The starting design was an antibody Fv that sat against a DUF7352 domain-containing protein from Pseudomonadota, mainly through its light chain and CDR-H3. All structures were computer models, and all binding effects were predicted from them rather than measured.

Target sequence: MKTIWKYTLQPDIILEMPAGAEVLSVREQGDEINMWALVDPNAEKEERRFMGFGTGHDVPSAMFKKFIGTAHLQGGSLVFHVFETYL

Starting design: VH: EVQLVESGGGLVQPGGSLRLSCAASGFTVSDYYMHWVRQAPGKGLEWVASINPYGGSTYYADSVKGRFTISADTSKNTAYLQMNSLRAEDTAVYYCARDLLDIKKGEGYAFDYWGQGTLVTVSS VL: DIQMTQSPSSLSASVGDRVTITCRASQSNWGYDAWYQQKPGKAPKLLIYSIFFLQSGVPSRFSGSRSGTDFTLTISSLQPEDFATYYCQQADVSSYTFGQGTKVEIK

In silico complex, binder last:
């Protein structure tokens, strides 16, 4: 049995997530950037890392596992591209 | 070579005005956000103002809003800080700085080149 | 605007010491970060941007990291030329905030 959980992100954050969780999307909600994942609530937790980077900024691309999405804060004046990274 | 040279500092009475200049060489001012940062004697750094020379958007610290105006003259490759209604707490060395990013590449956030500063003293 | 609390305000250290300086943002926030070095009578110099990246010409003994709202600058083996004041910065396009500074002195 699976459900959808929401995680509030920070620019560099390690989250405890159920094993096998499938990241669905990322989007701004107010001044927050939130991520939704399809999870098995009964699975053992594991750590997963997520990072955000501004447009034109240097990025540690060797650390990237997957692009998640782009969020726009402050009416678009603050833009972050969110990736899952290795720990 | 990138250089930034501030000028226009000096002694001024409270309530007075000064205009600071930041002459740039080695790059085109219209390609970069330009910034003013100040440092009171013996104190830390305080951001003052920024300008996007493309389109002219300007941003100010709350402590100077309504009193200071940042501008740029691309024909002279120079940024300016007009300071009005000066107060004793505005006494500082004023640095101009260039943003790390060319505006065509993204939004700026860090200052890779700085001038040597110009002193503004506000005192009776 | 986000408040940046830098600690310690000063420290004394010897050549060869490992030095760690911390900045804490007042709340969890999205912004861009940087670290600067300033010597007396000189303009600040950019050391680190985007958490880990060293500006060109900065020695590899300098490193940066972030955990939540905590930003750290580490000097792995302090050299004589590293005695200076260090500032963190966080920014977005419209607003820039510096920490109060950390003076690193010879003991």
């Amino acid at each position: 049995m699976k459900t959808i959980w929401k995680y509030t992100l920070q620019p560099d954050i390690i989250l405890e997530m159920p094993a096998g969780a499938e990241v669905l999307s990322v989007r701004e909600q107010g001044d927050e950037i939130n991520m939704w994942a399809l999870v098995d609530p009964n699975a053992e937790k594991e750590e997963r890392r997520f990072m955000g980077f501004g447009t034109g900024h240097d990025v540690p691309s060797a650390m990237f596992k997957k692009f998640i999405g782009t969020a726009h804060l402050q009416g678009g004046s603050l833009v972050f591209h969110v990736f899952e990274t290795y720990l | 070579e990138v250089q930034l040279v501030e000028s226009g500092g000096g002694l001024v009475q409270p309530g007075g005005s000064l205009r600071l200049s930041c002459a740039a060489s080695g790059f085109t001012v219209s390609d970069y956000y330009m910034h003013w940062v100040r440092q009171a004697p013996g104190k830390g750094l305080e951001w003052v103002a920024s300008i996007n020379p493309y389109g002219g958007s300007t941003y100010y610290a709350d402590s100077v809003k309504g009193r200071f105006t940042i501008s740029a003259d691309t024909s002279k490759n120079t940024a300016y800080l007009q300071m009005n209604s000066l107060r004793a707490e505005d006494t500082a060395v004023y640095y101009c700085a260039r943003d790390l990013l060319d505006i065509k590449k993204g939004e700026g956030y860090a200052f890779d080149y700085w001038g040597q500063g110009t002193l503004v003293t506000v005192s009776s | 605007d986000i408040q940046m609390t830098q600690s310690p305000s000063s420290l004394s250290a010897s050549v060869g010491d490992r030095v760690t300086i911390t900045c804490r943002a007042s709340q969890s926030n999205w912004g861009y970060d940087a670290w600067y070095q300033q010597k007396p009578g000189k303009a600040p110099k950019l050391l680190i941007y985007s958490i880990f990246f060293l500006q060109s010409g900065v020695p590899s003994r300098f490193s940066g990291s972030r955990s939540g709202t905590d930003f750290t600058l580490t000097i792995s083996s302090l050299q004589p030329e590293d005695f200076a004041t260090y500032y963190c910065q966080q920014a977005d396009v419209s607003s820039y905030t510096f920490g109060q500074g950390t003076k690193v002195e010879i003991k």

Residues were numbered sequentially along each chain, not by an antibody convention. Light-chain Trp30 lay among target Leu9, Gln10, Pro11, Ile33, Gly52, Leu73 and Phe80, and light-chain Tyr32 met target Gly54, His57, Leu78 and Phe80. Light-chain Tyr49, Phe52 and Phe53 together covered target Met51 and Asp58 to Pro60, while CDR-H3 reached target Gly56 and His57. Each step mutated the incumbent, the best design to that point.

The first step combined heavy-chain G106D + light-chain Y32F, and predicted binding was impaired. Heavy-chain Gly106 had grazed target Thr55 and Gly56, and light-chain Tyr32 had rested against target His57, Leu78 and Phe80. The variant could not be placed reliably, so the added charge and the lost hydroxyl both remained possible causes.

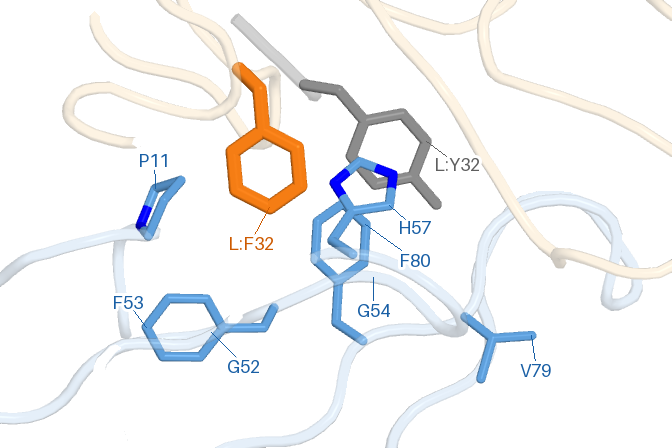
Light-chain Y32F near target Gly54, His57, Val79 and Phe80, with the old side chain gray, the new one orange and target residues blue. Dashes in these pictures mark polar contacts in a single prediction; the text follows the consensus of the predictions, so the two can differ.

With light-chain N29I + G31L, computed affinity declined relative to the incumbent. The original residues had only brushed target Pro11 and Phe80, respectively, and the variant had no dependable pose. Glycine permits backbone shapes that leucine disfavors, so the loop around light-chain Trp30 may have been distorted.

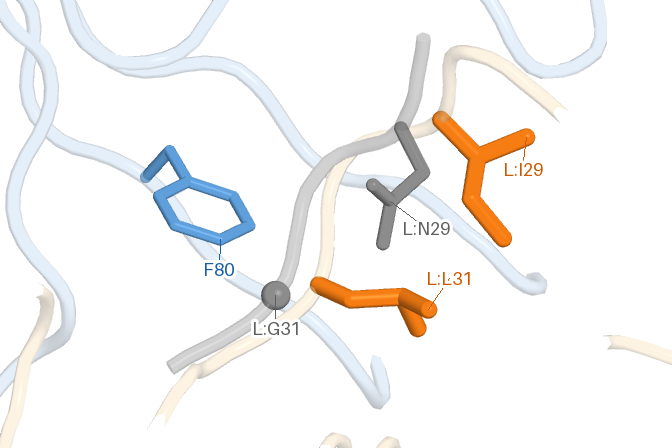
Light-chain N29I + G31L, shown with target Phe80.

Benchmarked against the incumbent, light-chain W30Y + F53H ranked lower for predicted binding. Light-chain Trp30 had filled a largely hydrophobic patch and hydrogen-bonded to the target Leu9 backbone, while light-chain Phe53 had lain along target Asp58 to Pro60. No convincing placement emerged. Both replacements were smaller and more polar, and probably covered these surfaces less well.

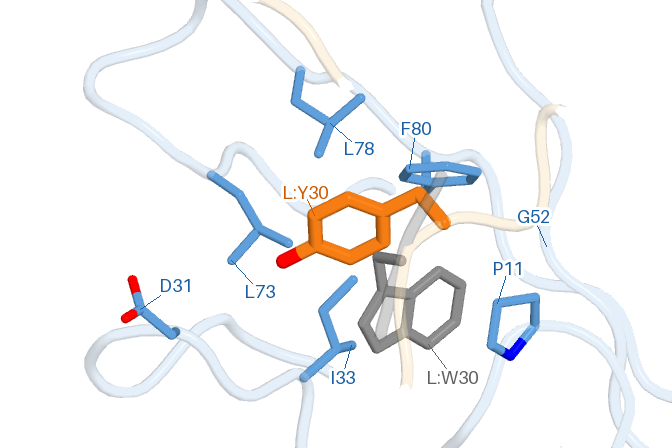
Light-chain W30Y, overlaid on the earlier pose, near target Pro11, Ile33, Leu73 and Phe80.

Next came light-chain I51W + D92N, which raised the expected affinity. Light-chain Ile51 had scarcely reached target Asp12, whereas the larger tryptophan leaned on target Pro11, a good partner for an aromatic ring. Light-chain Asn92 stayed against target Gln74 and Leu78, without the aspartate's hydrogen bond to Gln74 but also without its charge beside a leucine. Heavy-chain Glu107 gained a hydrogen bond to the target Val79 backbone. Both mutations were carried forward.

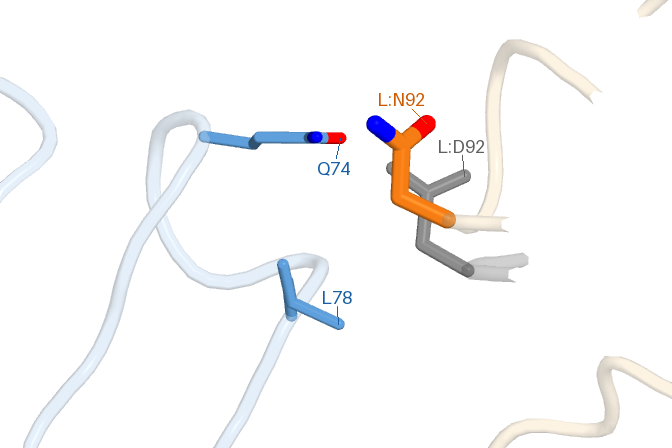
Light-chain D92N beside target Gln74 and Leu78.

The heavy-chain E107M + light-chain G31I variant was impaired in modelled binding. Methionine could not reproduce the glutamate's hydrogen bond to the target Val79 backbone, and isoleucine added bulk where light-chain Gly31 had just skimmed target Phe80. Either could have contributed, as the bound arrangement was left uncertain.

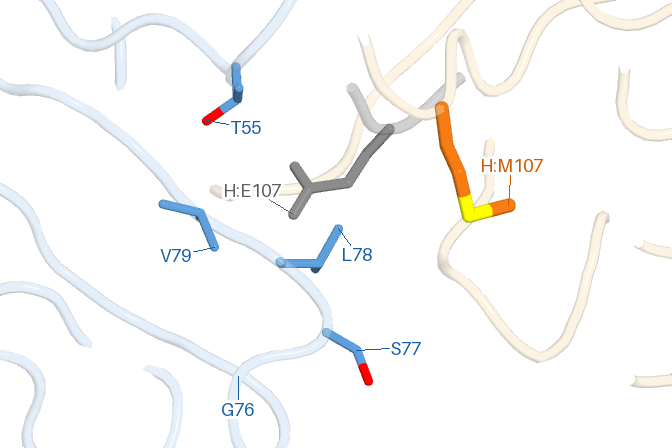
Heavy-chain E107M near target Thr55, Ser77, Leu78 and Val79.

In silico, the affinity of light-chain W30P + F52L fell far below the incumbent's, and no trustworthy pose was found. Proline could supply neither the broad surface of light-chain Trp30 nor its hydrogen bond to target Leu9. Leucine also removed the ring that had met target Met51 and Pro60. The tryptophan's extensive contacts made its loss the likelier cause.

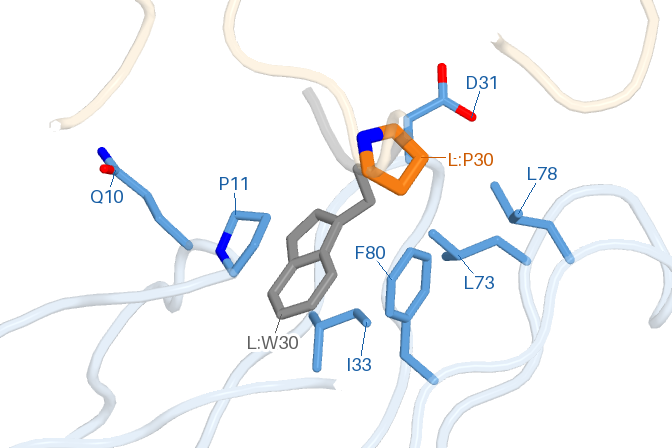
Light-chain W30P, overlaid on the earlier pose, near target Pro11, Ile33, Leu73 and Phe80.

Light-chain S28T + Y32V ranked about equally with the incumbent for predicted binding and was not retained. Threonine, like serine, only grazed target Gln10. Valine kept the tyrosine's contact with target Phe80 but gave up Gly54, His57 and Leu78. Heavy-chain Tyr109 moved from target His57 to Leu78 and the Ser77 backbone, and light-chain Ser50 reached His57. These shifts may have offset the losses, which included the bond from heavy-chain Glu107 to target Val79.

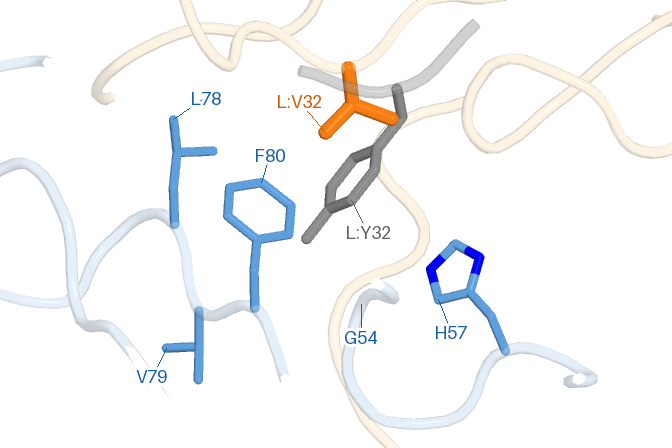
Light-chain Y32V among target Gly54, His57, Leu78 and Phe80.

Heavy-chain L101R + light-chain S28A neither raised nor lowered the computed affinity appreciably, and the incumbent stood. Neither new residue touched the target consistently, so the leucine's contact with target Gly56 disappeared. Light-chain Tyr49 also lost its hydrogen bond to target Asp58, while heavy-chain Tyr109 and light-chain Val93 gained contact with target Leu78. Neither mutated side chain appeared essential.

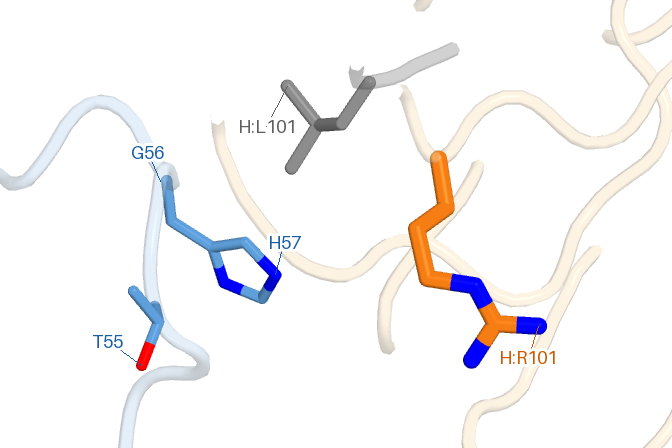
Heavy-chain L101R beside target Thr55, Gly56 and His57.

For light-chain D33P + F53I, predicted binding was improved. Light-chain position 33 made no lasting target contact before or after, so proline may have acted by stiffening CDR-L1 or removing a charge. Isoleucine met target His57 and Asp58, where phenylalanine had spanned Asp58 to Pro60. Heavy-chain Tyr109 left target His57 for Leu78 and a hydrogen bond to the Ser77 backbone, light-chain Tyr49 picked up His57, and heavy-chain Glu107 released target Val79. The pair entered the incumbent, with their contributions unresolved.

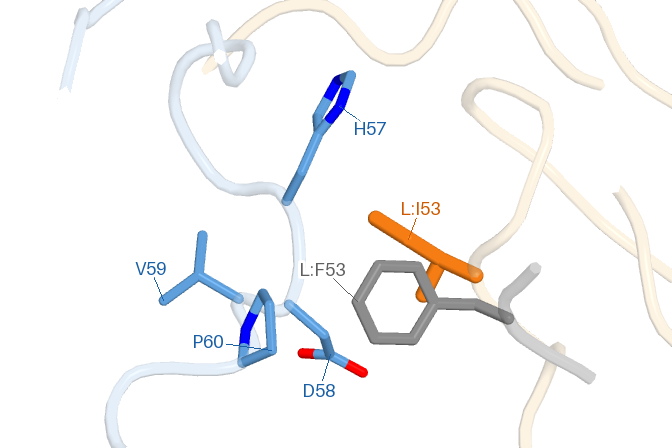
Light-chain F53I along target His57, Asp58, Val59 and Pro60.

After light-chain S50D + I53L, modelled affinity declined sharply. Light-chain Ser50 had hydrogen-bonded to target His57, and light-chain Ile53 had lain against target His57 and Asp58. The variant found no reliable placement. Repulsion between the new aspartate and target Asp58 was plausible, although leucine's different branching may also have mattered.

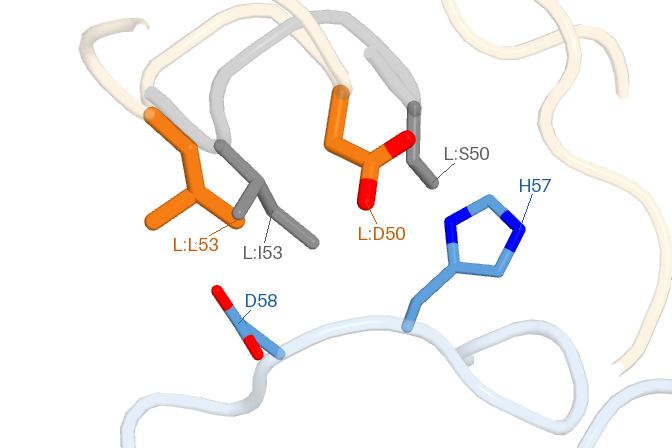
Light-chain S50D + I53L beside target His57 and Asp58.

Against the incumbent, light-chain G31D + V93L ranked lower for expected binding. Aspartate brought a charge close to nonpolar target Pro11 and Phe80 while making little contact. Light-chain Leu93 exchanged the valine's contact with target Ser77 for Gln74, to which its backbone hydrogen-bonded, and light-chain Asn92 no longer rested on Gln74. The new bond evidently did not compensate.

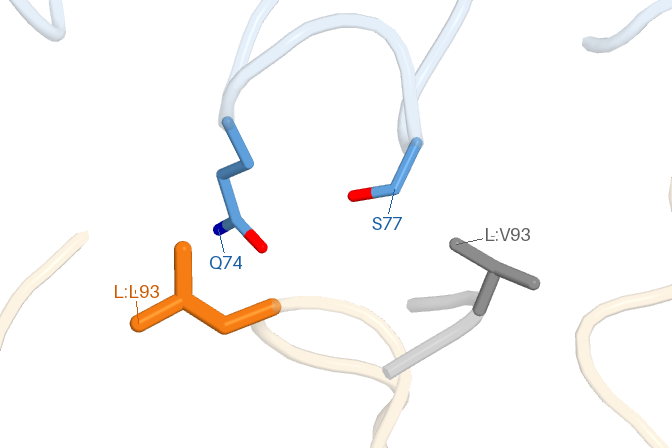
Light-chain V93L near target Gln74 and Ser77, with the old binder overlaid on the new pose.

Heavy-chain Y109R + light-chain Y32N greatly lowered the predicted affinity. Arginine still touched target Leu78 but lost the tyrosine's contact and hydrogen bond with Ser77. Asparagine met only target Pro11, abandoning Gly54, His57, Leu78, Phe80 and a hydrogen bond that light-chain Tyr32 had by then formed with the Val79 backbone. Replacing both rings with polar groups probably left this hydrophobic strand poorly covered.

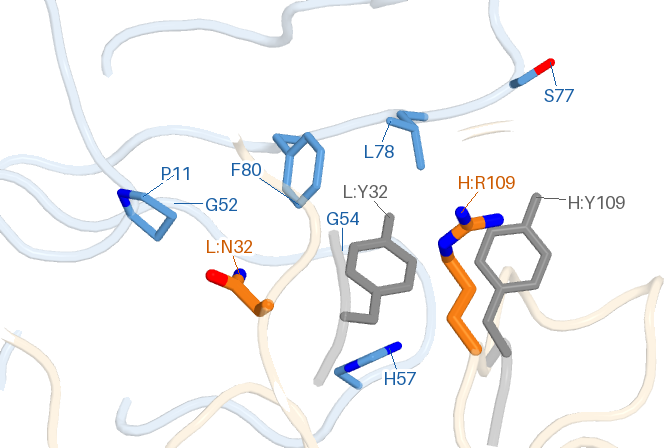
Heavy-chain Y109R + light-chain Y32N near target Pro11, His57, Ser77, Leu78 and Phe80.

With light-chain Y49L + W51M, computed binding was essentially unchanged, and the incumbent was kept. Leucine preserved contact with target His57 but lacked the tyrosine's hydrogen bonds to the Asp58 side chain and backbone. Methionine lay against target Asp12 instead of Pro11. Both positions seemed to tolerate other sizeable nonpolar residues.

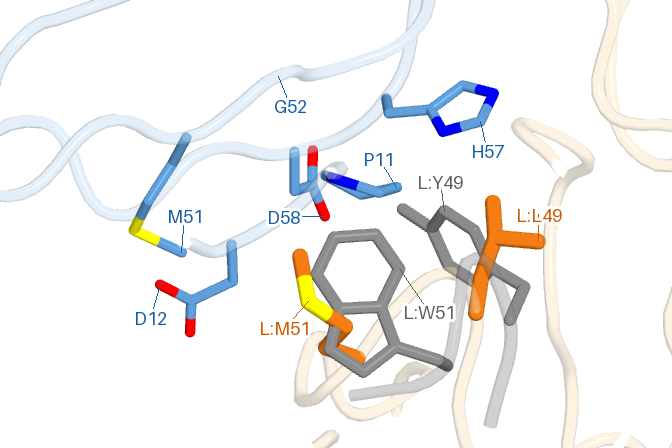
Light-chain Y49L + W51M near target Pro11, Asp12, His57 and Asp58.

The modelled affinity of light-chain Y32N + V93N declined relative to the incumbent. Light-chain Asn32 retained only a glancing contact with target Phe80, and light-chain Asn93 turned from target Ser77 to Gln74, as leucine had. Light-chain Ser50 lost its hydrogen bond to target His57, although heavy-chain Tyr109 gained one to the target Val79 backbone and light-chain Trp30 one to the target Leu9 backbone. The decline was milder than when Y32N accompanied heavy-chain Y109R, suggesting that this heavy-chain tyrosine mattered.

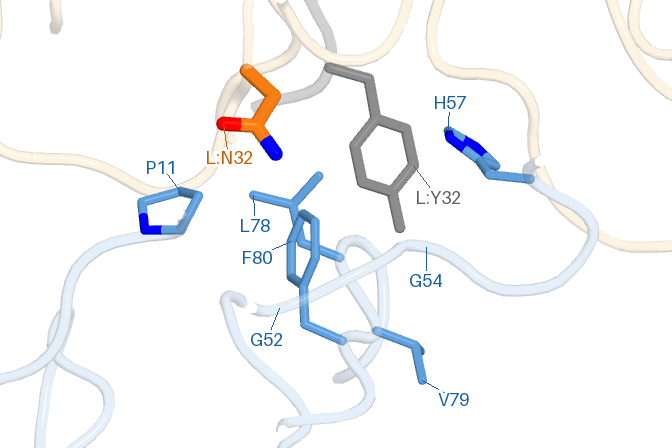
Light-chain Y32N among target Gly54, His57, Leu78, Val79 and Phe80.

Heavy-chain G108S + light-chain A91G ranked higher than the incumbent for predicted binding. Serine brushed target His57 just as glycine had, and light-chain Gly91 lost the alanine's faint contact with target Leu78. Elsewhere, light-chain Trp51 gained contact with target Met51, and light-chain Asn92 ceased to lean on target Gln74. Contacts at the mutated positions did not explain the gain. Both mutations were adopted.

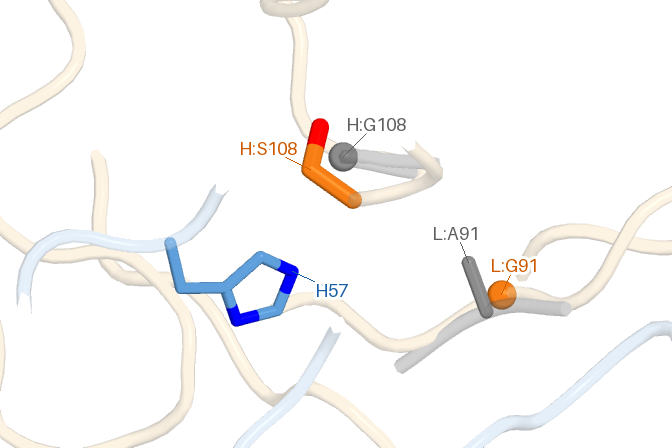
Heavy-chain G108S + light-chain A91G, shown with target His57.

Heavy-chain Y54D + light-chain N29I left the expected affinity at about the same level and was not adopted. Heavy-chain position 54 stayed clear of the target, while isoleucine kept the asparagine's contact with target Gln10 and added Pro11. This tolerance pointed to light-chain G31L as the problem in the second step, although the background had since changed.

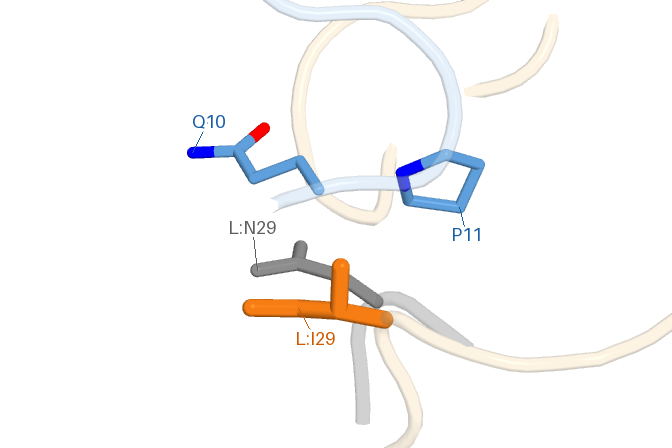
Light-chain N29I beside target Gln10 and Pro11.

The best design overall carried heavy-chain G108S and light-chain D33P + I51W + F53I + A91G + D92N. Its predicted binding was far better than that of the start, and its interface was modelled with confidence.

Final design: VH: EVQLVESGGGLVQPGGSLRLSCAASGFTVSDYYMHWVRQAPGKGLEWVASINPYGGSTYYADSVKGRFTISADTSKNTAYLQMNSLRAEDTAVYYCARDLLDIKKGESYAFDYWGQGTLVTVSS VL: DIQMTQSPSSLSASVGDRVTITCRASQSNWGYPAWYQQKPGKAPKLLIYSWFILQSGVPSRFSGSRSGTDFTLTISSLQPEDFATYYCQQGNVSSYTFGQGTKVEIK

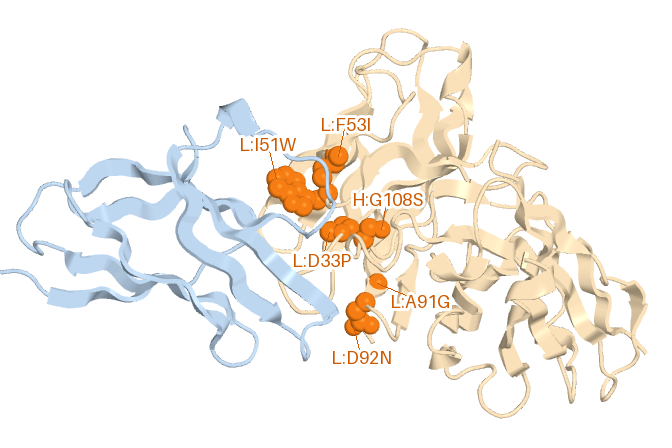
The final complex, with the target pale blue, the binder pale orange and side chains that differ from the start as orange spheres.

Because mutations came in pairs, the preferences at single positions remained inferences. The predictions favored a large aromatic residue, light-chain Trp30, in the patch formed by target Leu9, Pro11, Ile33, Leu73 and Phe80. They also favored covering the target strand from Ser77 to Phe80 with heavy-chain Tyr109 and light-chain Tyr32, which combined ring surfaces with hydrogen bonds to the target backbone. Valine was tolerated at light-chain position 32, whereas variants with asparagine or phenylalanine fared worse.

Around target His57 and Asp58, the preferred design used a small, neutral hydrogen-bonding residue at light-chain position 50, isoleucine at 53, and tyrosine at 49, where leucine also served. Bulky nonpolar residues suited light-chain positions 51 and 52, facing target Asp12, Met51, Phe53 and Pro60. Light-chain Asn92 hydrogen-bonded to target Gln74, light-chain Val93 met target Ser77, and the heavy-chain Glu107 backbone bonded to target Thr55 and His57. The predictions argued against shrinking light-chain Trp30, replacing light-chain Gly31 or Val93, and placing charge at light-chain position 50 or heavy-chain position 109.